A Nanobody Against an SH3 Domain-Containing Protein, One Swap at a Time

The target is an SH3 domain-containing protein from Actinomycetes, and the sequence shown may be only one domain of it. The binder is a nanobody of 118 residues. The effects on binding are estimates from modeled structures and remain untested by experiment. Residues are numbered sequentially along each chain, so the nanobody numbers do not follow an antibody scheme.

Target sequence: MVTAAAAVLVGAPTASAYGPSYCNSSTCDLSVSPSTGGIYFEMPRYTAVSMICWTDNQWYDGTNRWFKVNTVYGQGYMIANQVSNQTRVGHC

Starting nanobody: QVKLEESGGGLVQAGGSLRLSCAASGRTSSIKTVGWFRQTPGKERELVAAIKWINGEAHYADSVKGRFTISRDNAKSTVYLQMNSLKPEDTAVYYCAAQLYGSQHPYWGPGTQVTVSS

The predicted pose of the binder on its target:
Amino acid sequence: MVTAAAAVLVGAPTASAYGPSYCNSSTCDLSVSPSTGGIYFEMPRYTAVSMICWTDNQWYDGTNRWFKVNTVYGQGYMIANQVSNQTRVGHC
Amino acid sequence: QVKLEESGGGLVQAGGSLRLSCAASGRTSSIKTVGWFRQTPGKERELVAAIKWINGEAHYADSVKGRFTISRDNAKSTVYLQMNSLKPEDTAVYYCAAQLYGSQHPYWGPGTQVTVSS
């Protein structure tokens, strides 16, 4: 259920369908694959993301760890260093 | 501002093919990347393919590699998704989205339904 669209309530809280992790970088890259070549979208800082699984692939920004994530912008991959408040997930 | 409109969806038998079009209008010279997403009810939008506007470099989700091809025609400001070897699990509403240089959010089309019957 989309939180802003529920709106029987005036000023209803916008509960994020995503999280508890979030993007914490000045630019947060959402990629089609666990590589920089697949980056298609730069998400705003503090965008909530739900971590699904991890995989190691291309080194970027000091790590080779990528997370598959769900976001309001869709499902894709993020380099681990851009994700704060990480949760424990299994291997993709 | 950019406006996107998808077309080409419909009903097709498994094993068949469809070609989706995403026509862009407005400030199309500012487009950086166009992606195709799909969504079934109750699930998150899934990125299936993306293309870089300037050089045509294409990338695909594993679930569609070898079956789907994304392409562009910059003169017509249109992006295509050729979908071959379609399977019932490809049934979804397909959306195109464009990210513009300097924009913090993508512009979305209204979507087109693709239904693959067995």

The site on the target combines strands and loops. Its strands offer the aromatic residues Y40 and F41, followed by E42, M43 and P44, with N70 and Q75 nearby. Its loops offer Y18, Y73 and a run from V32 to I39 that is mostly small or polar. The surface is therefore greasy in the middle, with one acid, E42, beside it.

In the starting model, the nanobody's K32 in CDR1 forms a salt bridge with the target's E42, and T33 packs against Y40. H59 in CDR2 hydrogen-bonds to the backbone of G37. In CDR3, Q99 rests on F41 and hydrogen-bonds to the backbone of E42, Q104 touches P44, and P106 sits against F41 and Y73. Framework residues F37, E44, R45 and L47 also take part. Each design below changes one nanobody residue in the template, meaning the best design so far.

1. The first design makes the swap H105F, in CDR3. It ranks level with the template in silico, so the template stays as it is. H105 has only a marginal contact with the target's F41, while F105 packs against Y73. The larger aromatic ring finds an aromatic partner, yet the predicted gain is nil, perhaps because this position sits at the edge of the interface.

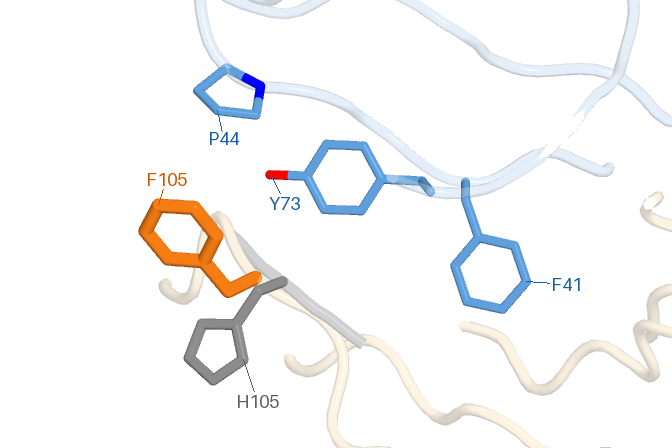
Close-up of H105F, with the old side chain in gray, the new one in orange and the target's F41, P44 and Y73 in blue. Dashes in these pictures mark polar contacts in a single prediction; the text goes by what most predictions agree on, which may be fewer bonds.

2. Next comes Q104T, also in CDR3. Predicted affinity rises sharply, and T104 enters the template. Q104 touches only P44 on the target; T104 packs against E42, M43 and P44. Threonine is smaller and less polar than glutamine, which probably suits this largely nonpolar patch better. Nearby, A97 now packs on F41, while P106 gives up its own contact there.

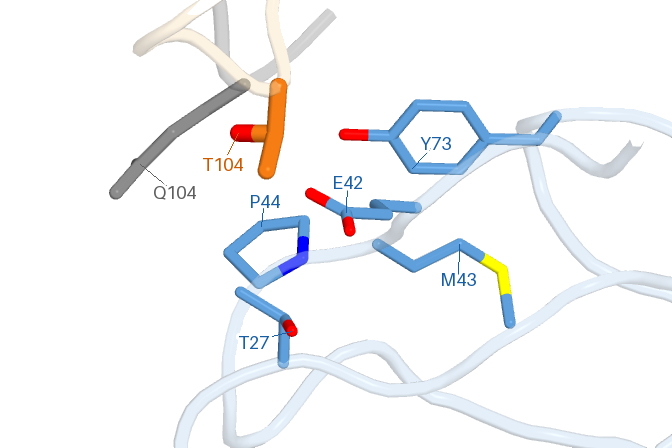
Close-up of Q104T, with the target's T27, E42, M43, P44 and Y73.

3. A97S alters a small CDR3 residue that packs against the target's F41. The design scores far below the template in silico, and A97 is kept. S97 hydrogen-bonds to Y40 through both its side chain and its backbone, but the nanobody shifts, and T104 loses E42 and M43. The likely reason is that a polar group fits poorly where alanine met an aromatic ring.

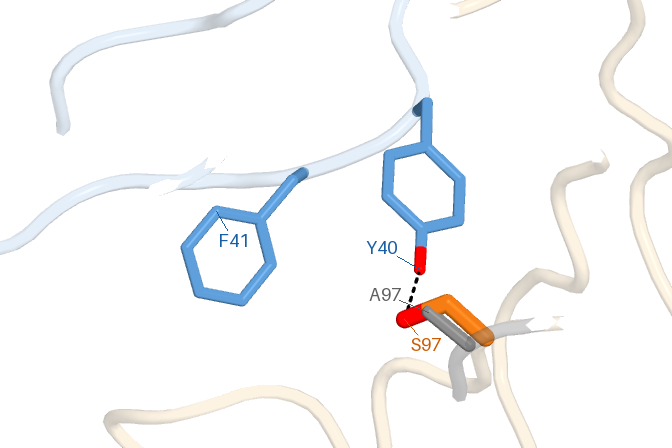
Close-up of A97S, with the target's Y40 and F41.

4. T104K returns to the CDR3 position that faces the target's E42, M43 and P44. Computed binding goes down steeply, and the template keeps T104. With lysine the model settles on no trustworthy placement, so its new contacts cannot be read. Although E42 is acidic, a long, charged side chain is probably a poor match for M43 and P44.

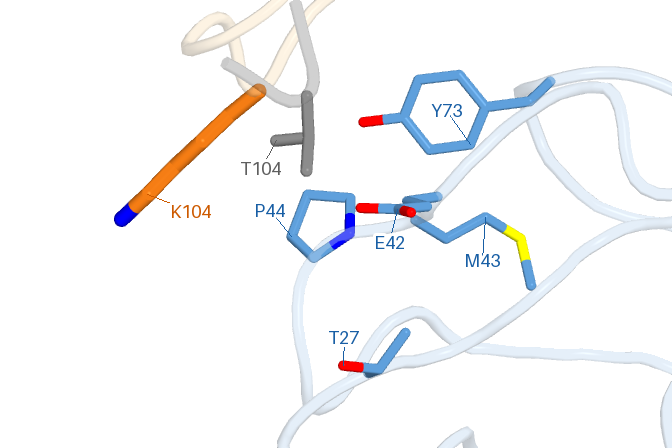
Close-up of T104K, with the target's T27, E42, M43, P44 and Y73.

5. T33G strips the side chain from a CDR1 residue that lies near the target's Y40 and F41. The design underperforms the template by a wide margin in silico, and T33 stays. Threonine's contacts are slight in the template, yet without them the model no longer gives a dependable pose. Glycine has no side chain to offer the two aromatics and is more flexible, either of which may contribute.

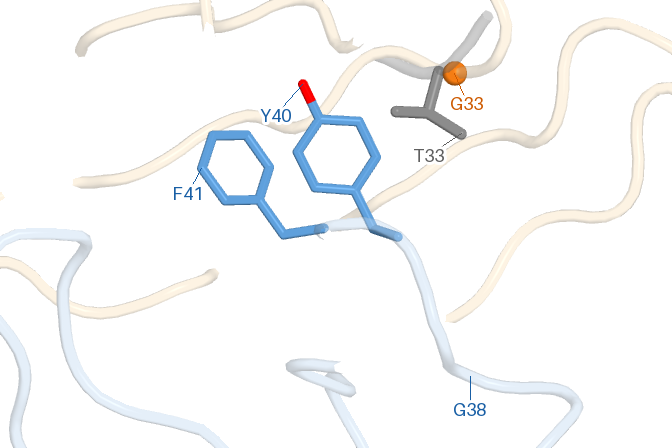
Close-up of T33G, with the target's G38, Y40 and F41.

6. E57D shortens an acidic side chain in CDR2, beside the target's I39. It outperforms the template in silico, a plain gain, and D57 is carried forward. E57 packs against I39, whereas D57 hardly reaches it. Elsewhere, T33 picks up packing on F41. The charge is unchanged, and one contact is traded for another, so the contacts do not clearly explain the gain.

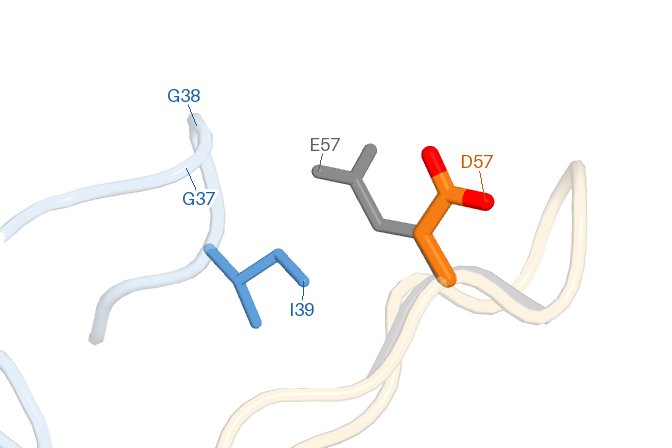
Close-up of E57D, with the target's G37, G38 and I39.

7. D57Y puts a large aromatic ring at the same CDR2 position. Predicted affinity holds steady, and the template keeps D57. Both residues make only a glancing contact with the target's I39. The ring brings size without any added packing, which fits the flat result and suggests that this position lies at the margin of the site.

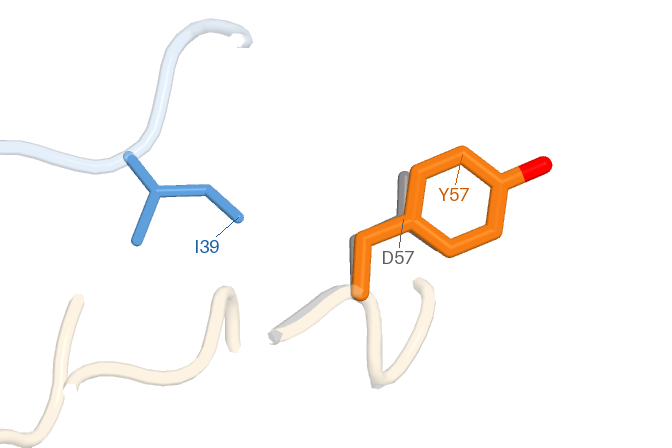
Close-up of D57Y, with the target's I39.

8. H59I replaces a polar CDR2 residue with a greasy one. The design ranks far lower than the template in silico, and H59 remains. In the template, H59 packs on the target's V32, S35, T36 and I39 and hydrogen-bonds to S33, S35 and the backbone of T36. I59 packs on V32, G38 and Y40 but cannot replace those side-chain hydrogen bonds, a likely cause of the fall. The pose also shifts, and L47 loses its backbone pairing with Q75.

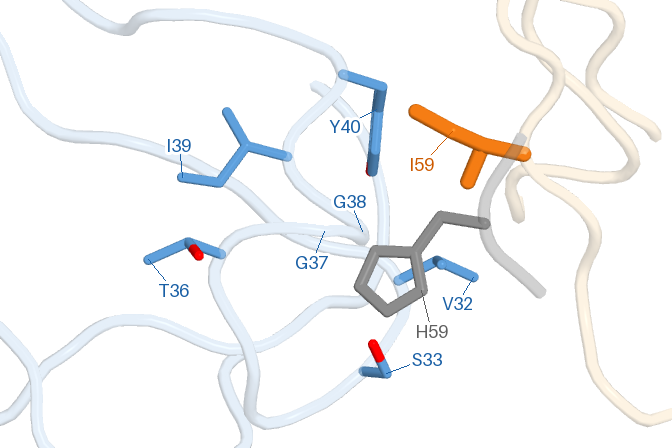
Close-up of H59I, with the target's V32, S33, T36, G37, G38, I39 and Y40.

9. Q99E exchanges a neutral CDR3 amide for an acid of similar size. Computed binding drops heavily, and Q99 is retained. In the template, Q99 packs on the target's F41 and E42 and hydrogen-bonds to the backbone of E42. For E99 the model finds no convincing arrangement. A negative charge placed beside the acidic E42 is a plausible source of trouble.

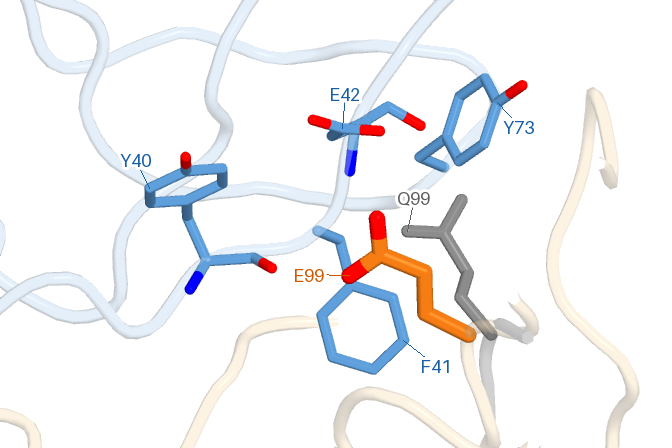
Close-up of Q99E, the variant laid onto the earlier design's pose, with the target's Y40, F41, E42 and Y73.

10. Q99K tries the opposite charge at that position. It, too, scores far below the template in silico, and Q99 stays. Lysine might be expected to pair with the target's E42, but once more the predicted placement cannot be trusted. Repulsion from E42 therefore cannot be the whole story here; more likely, the spot against F41 favors a neutral side chain.

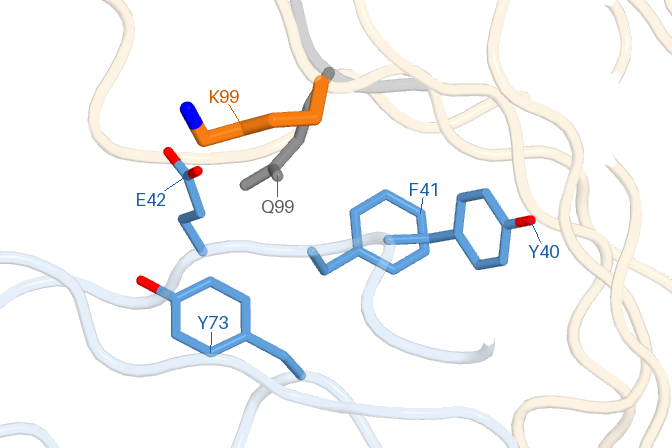
Close-up of Q99K, with the target's Y40, F41, E42 and Y73.

11. V34I adds a little greasy bulk to a CDR1 residue. The design ranks on a par with the template in silico, and V34 is kept. Valine and isoleucine alike make only a faint contact with the target's F41. D57 gains some packing on I39, with no visible benefit. A small change in size at a residue so lightly involved would be expected to matter little.

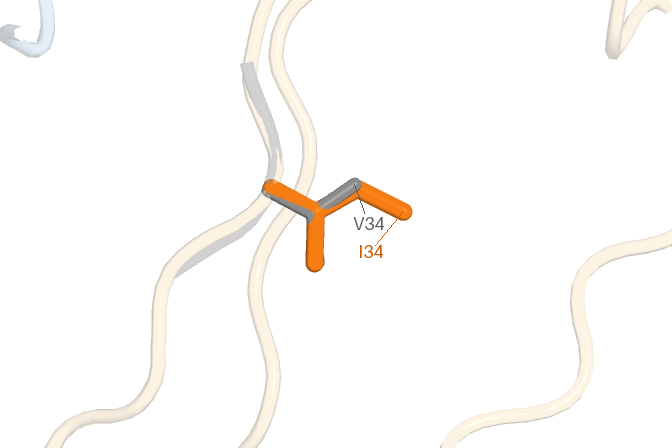
Close-up of V34I, where no target residue is close enough to be drawn.

12. Q99N keeps the amide in CDR3 but shortens the side chain that carries it. Predicted affinity falls a long way, and the template still holds Q99. As with the two charged versions, no reliable pose emerges. Asparagine is neutral and polar like glutamine, so length is the probable difference: the shorter residue may not both cover the target's F41 and reach the backbone of E42.

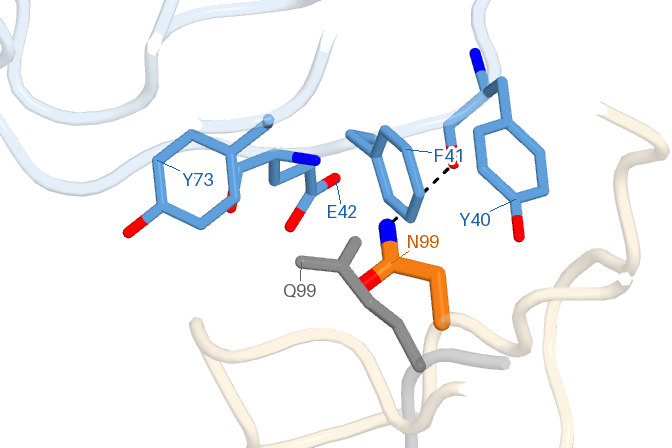
Close-up of Q99N, with the target's Y40, F41, E42 and Y73.

13. A50E sets a long acid in place of a small CDR2 residue near the target's V32 and I39. It underperforms badly in silico, and A50 stays in the template. Alanine makes only light contact with those two residues, but with glutamate the model yields no credible pose. A bulky negative charge is probably unwelcome next to two greasy side chains.

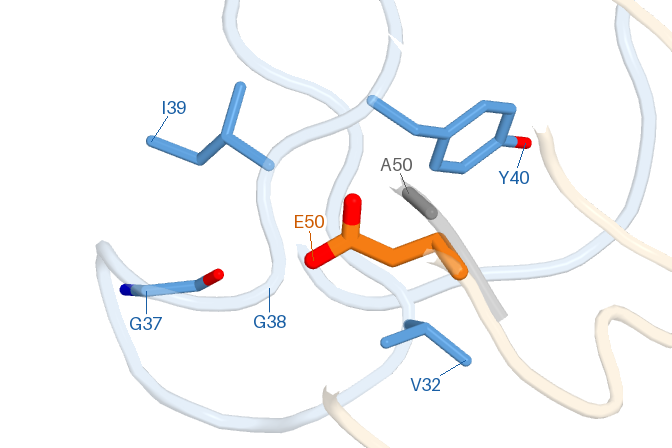
Close-up of A50E, with the target's V32, G37, G38, I39 and Y40.

14. A58T makes a modest change in CDR2, adding a hydroxyl and a methyl group. The design ranks lower than the template in silico, a clear loss though not a drastic one, and A58 is kept. Before and after, the residue only grazes the target's I39. No other contact changes, so the contacts leave this result unexplained.

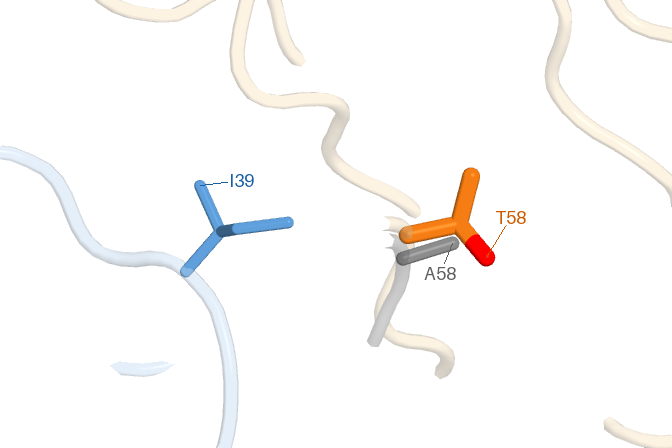
Close-up of A58T, with the target's I39.

15. A97I revisits the small CDR3 residue that packs on the target's F41, this time adding greasy bulk. Computed binding goes down by a large amount, and A97 remains. I97 still packs on F41, but T33 moves from F41 to Y40, and F37 leaves F41 for Y73 and G74. The larger side chain may be crowding its neighbors off the ring.

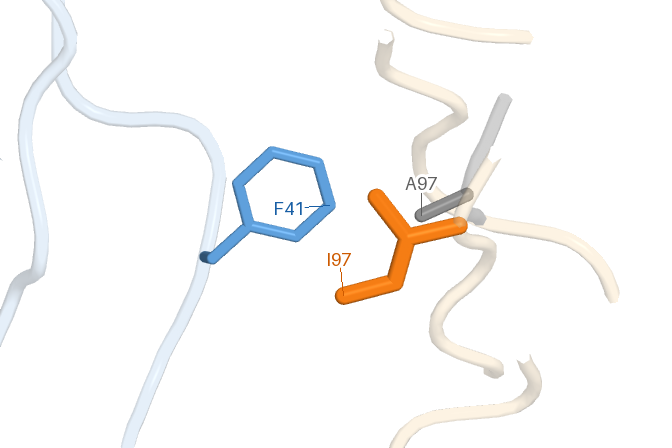
Close-up of A97I, with the target's F41.

16. P106L replaces a rigid CDR3 proline with a flexible, greasy leucine. It scores above the template in silico, a plain improvement, and L106 is carried forward. P106 packs on the target's Y73 alone; L106 packs on both Y73 and F41. That wider nonpolar contact probably outweighs what is lost nearby, where A97 gives up F41 and K52 gives up I39.

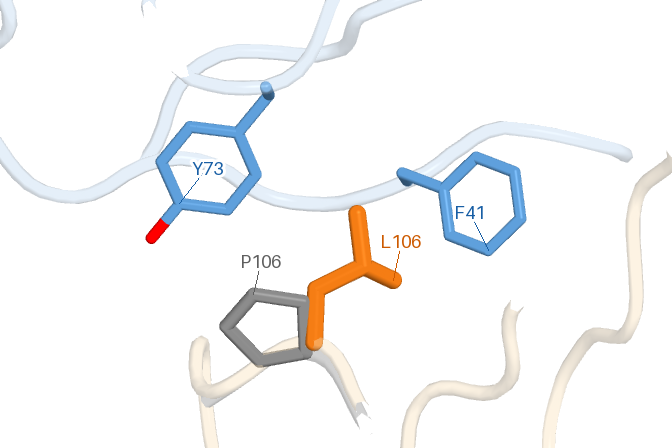
Close-up of P106L, with the target's F41 and Y73.

17. L106F tests an aromatic ring in the same place. Predicted affinity is essentially unchanged, so the template keeps L106. F106 packs on the same pair, the target's F41 and Y73. R45 gains hydrogen bonds to the backbone of V72 and Y73, while E44 loses its packing on Y18 and the backbone of T104 loses its hydrogen bond to Y73. These gains and losses may roughly cancel.

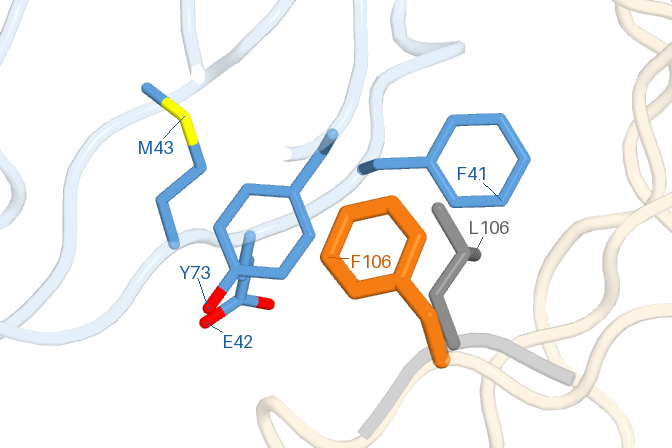
Close-up of L106F, with the target's F41, E42, M43 and Y73.

18. T104F places a large ring at the CDR3 position facing the target's E42, M43 and P44. In silico it finishes level with the template, and T104 stays. F104 keeps those three contacts, adds T27 and retains the backbone hydrogen bond to Y73, but Q99 loses its packing on E42. Nonpolar bulk is evidently tolerated here, though the extra contact brings no predicted advantage.

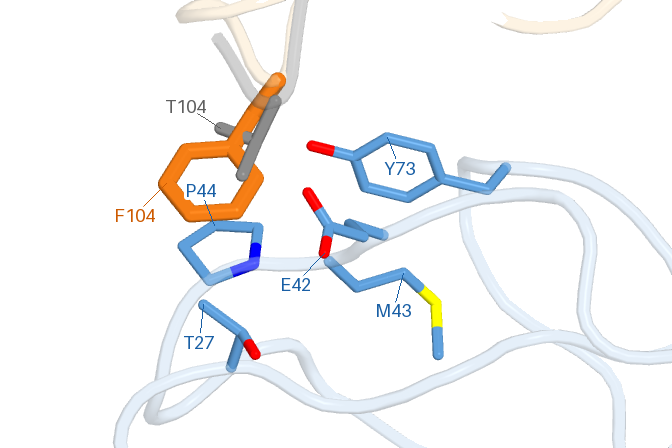
Close-up of T104F, with the target's T27, E42, M43, P44 and Y73.

The best design overall is the template after P106L. It carries three swaps, Q104T, E57D and P106L, and ranks far above the starting nanobody in silico.

Final nanobody: QVKLEESGGGLVQAGGSLRLSCAASGRTSSIKTVGWFRQTPGKERELVAAIKWINGDAHYADSVKGRFTISRDNAKSTVYLQMNSLKPEDTAVYYCAAQLYGSTHLYWGPGTQVTVSS

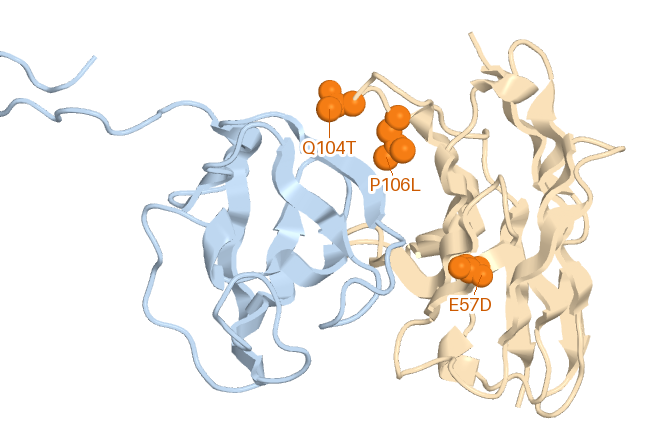
The whole final complex, with the target in pale blue, the binder in pale orange and the side chains that differ from the start as orange spheres.

What this target wants, as far as the predictions go, is a CDR3 fitted closely to F41 and its neighbors. At position 99 they favor glutamine, neutral and long enough to hydrogen-bond to the backbone of E42; acid, base and the shorter amide all fall far behind. At 97 they favor alanine, since both a polar and a bulkier replacement cost a great deal. At 106 they favor a greasy side chain, leucine or phenylalanine, over proline, to cover F41 and Y73. At 104 they favor threonine or phenylalanine over glutamine, and lysine is to be avoided.

In CDR2, the predictions favor a hydrogen-bonding histidine at 59, facing the loop from V32 to I39, although isoleucine is the only alternative tried. They also favor small alanines at 50 and 58, with the reason at 58 unclear. At 57, aspartate and tyrosine do equally well, and aspartate beats glutamate for reasons the contacts do not settle. In CDR1, T33 should keep its side chain, while V34 tolerates isoleucine.

The salt bridge from K32 to E42 and the framework contacts of F37, E44, R45 and L47 persist in the final model. None of these residues was varied, so their individual worth remains open.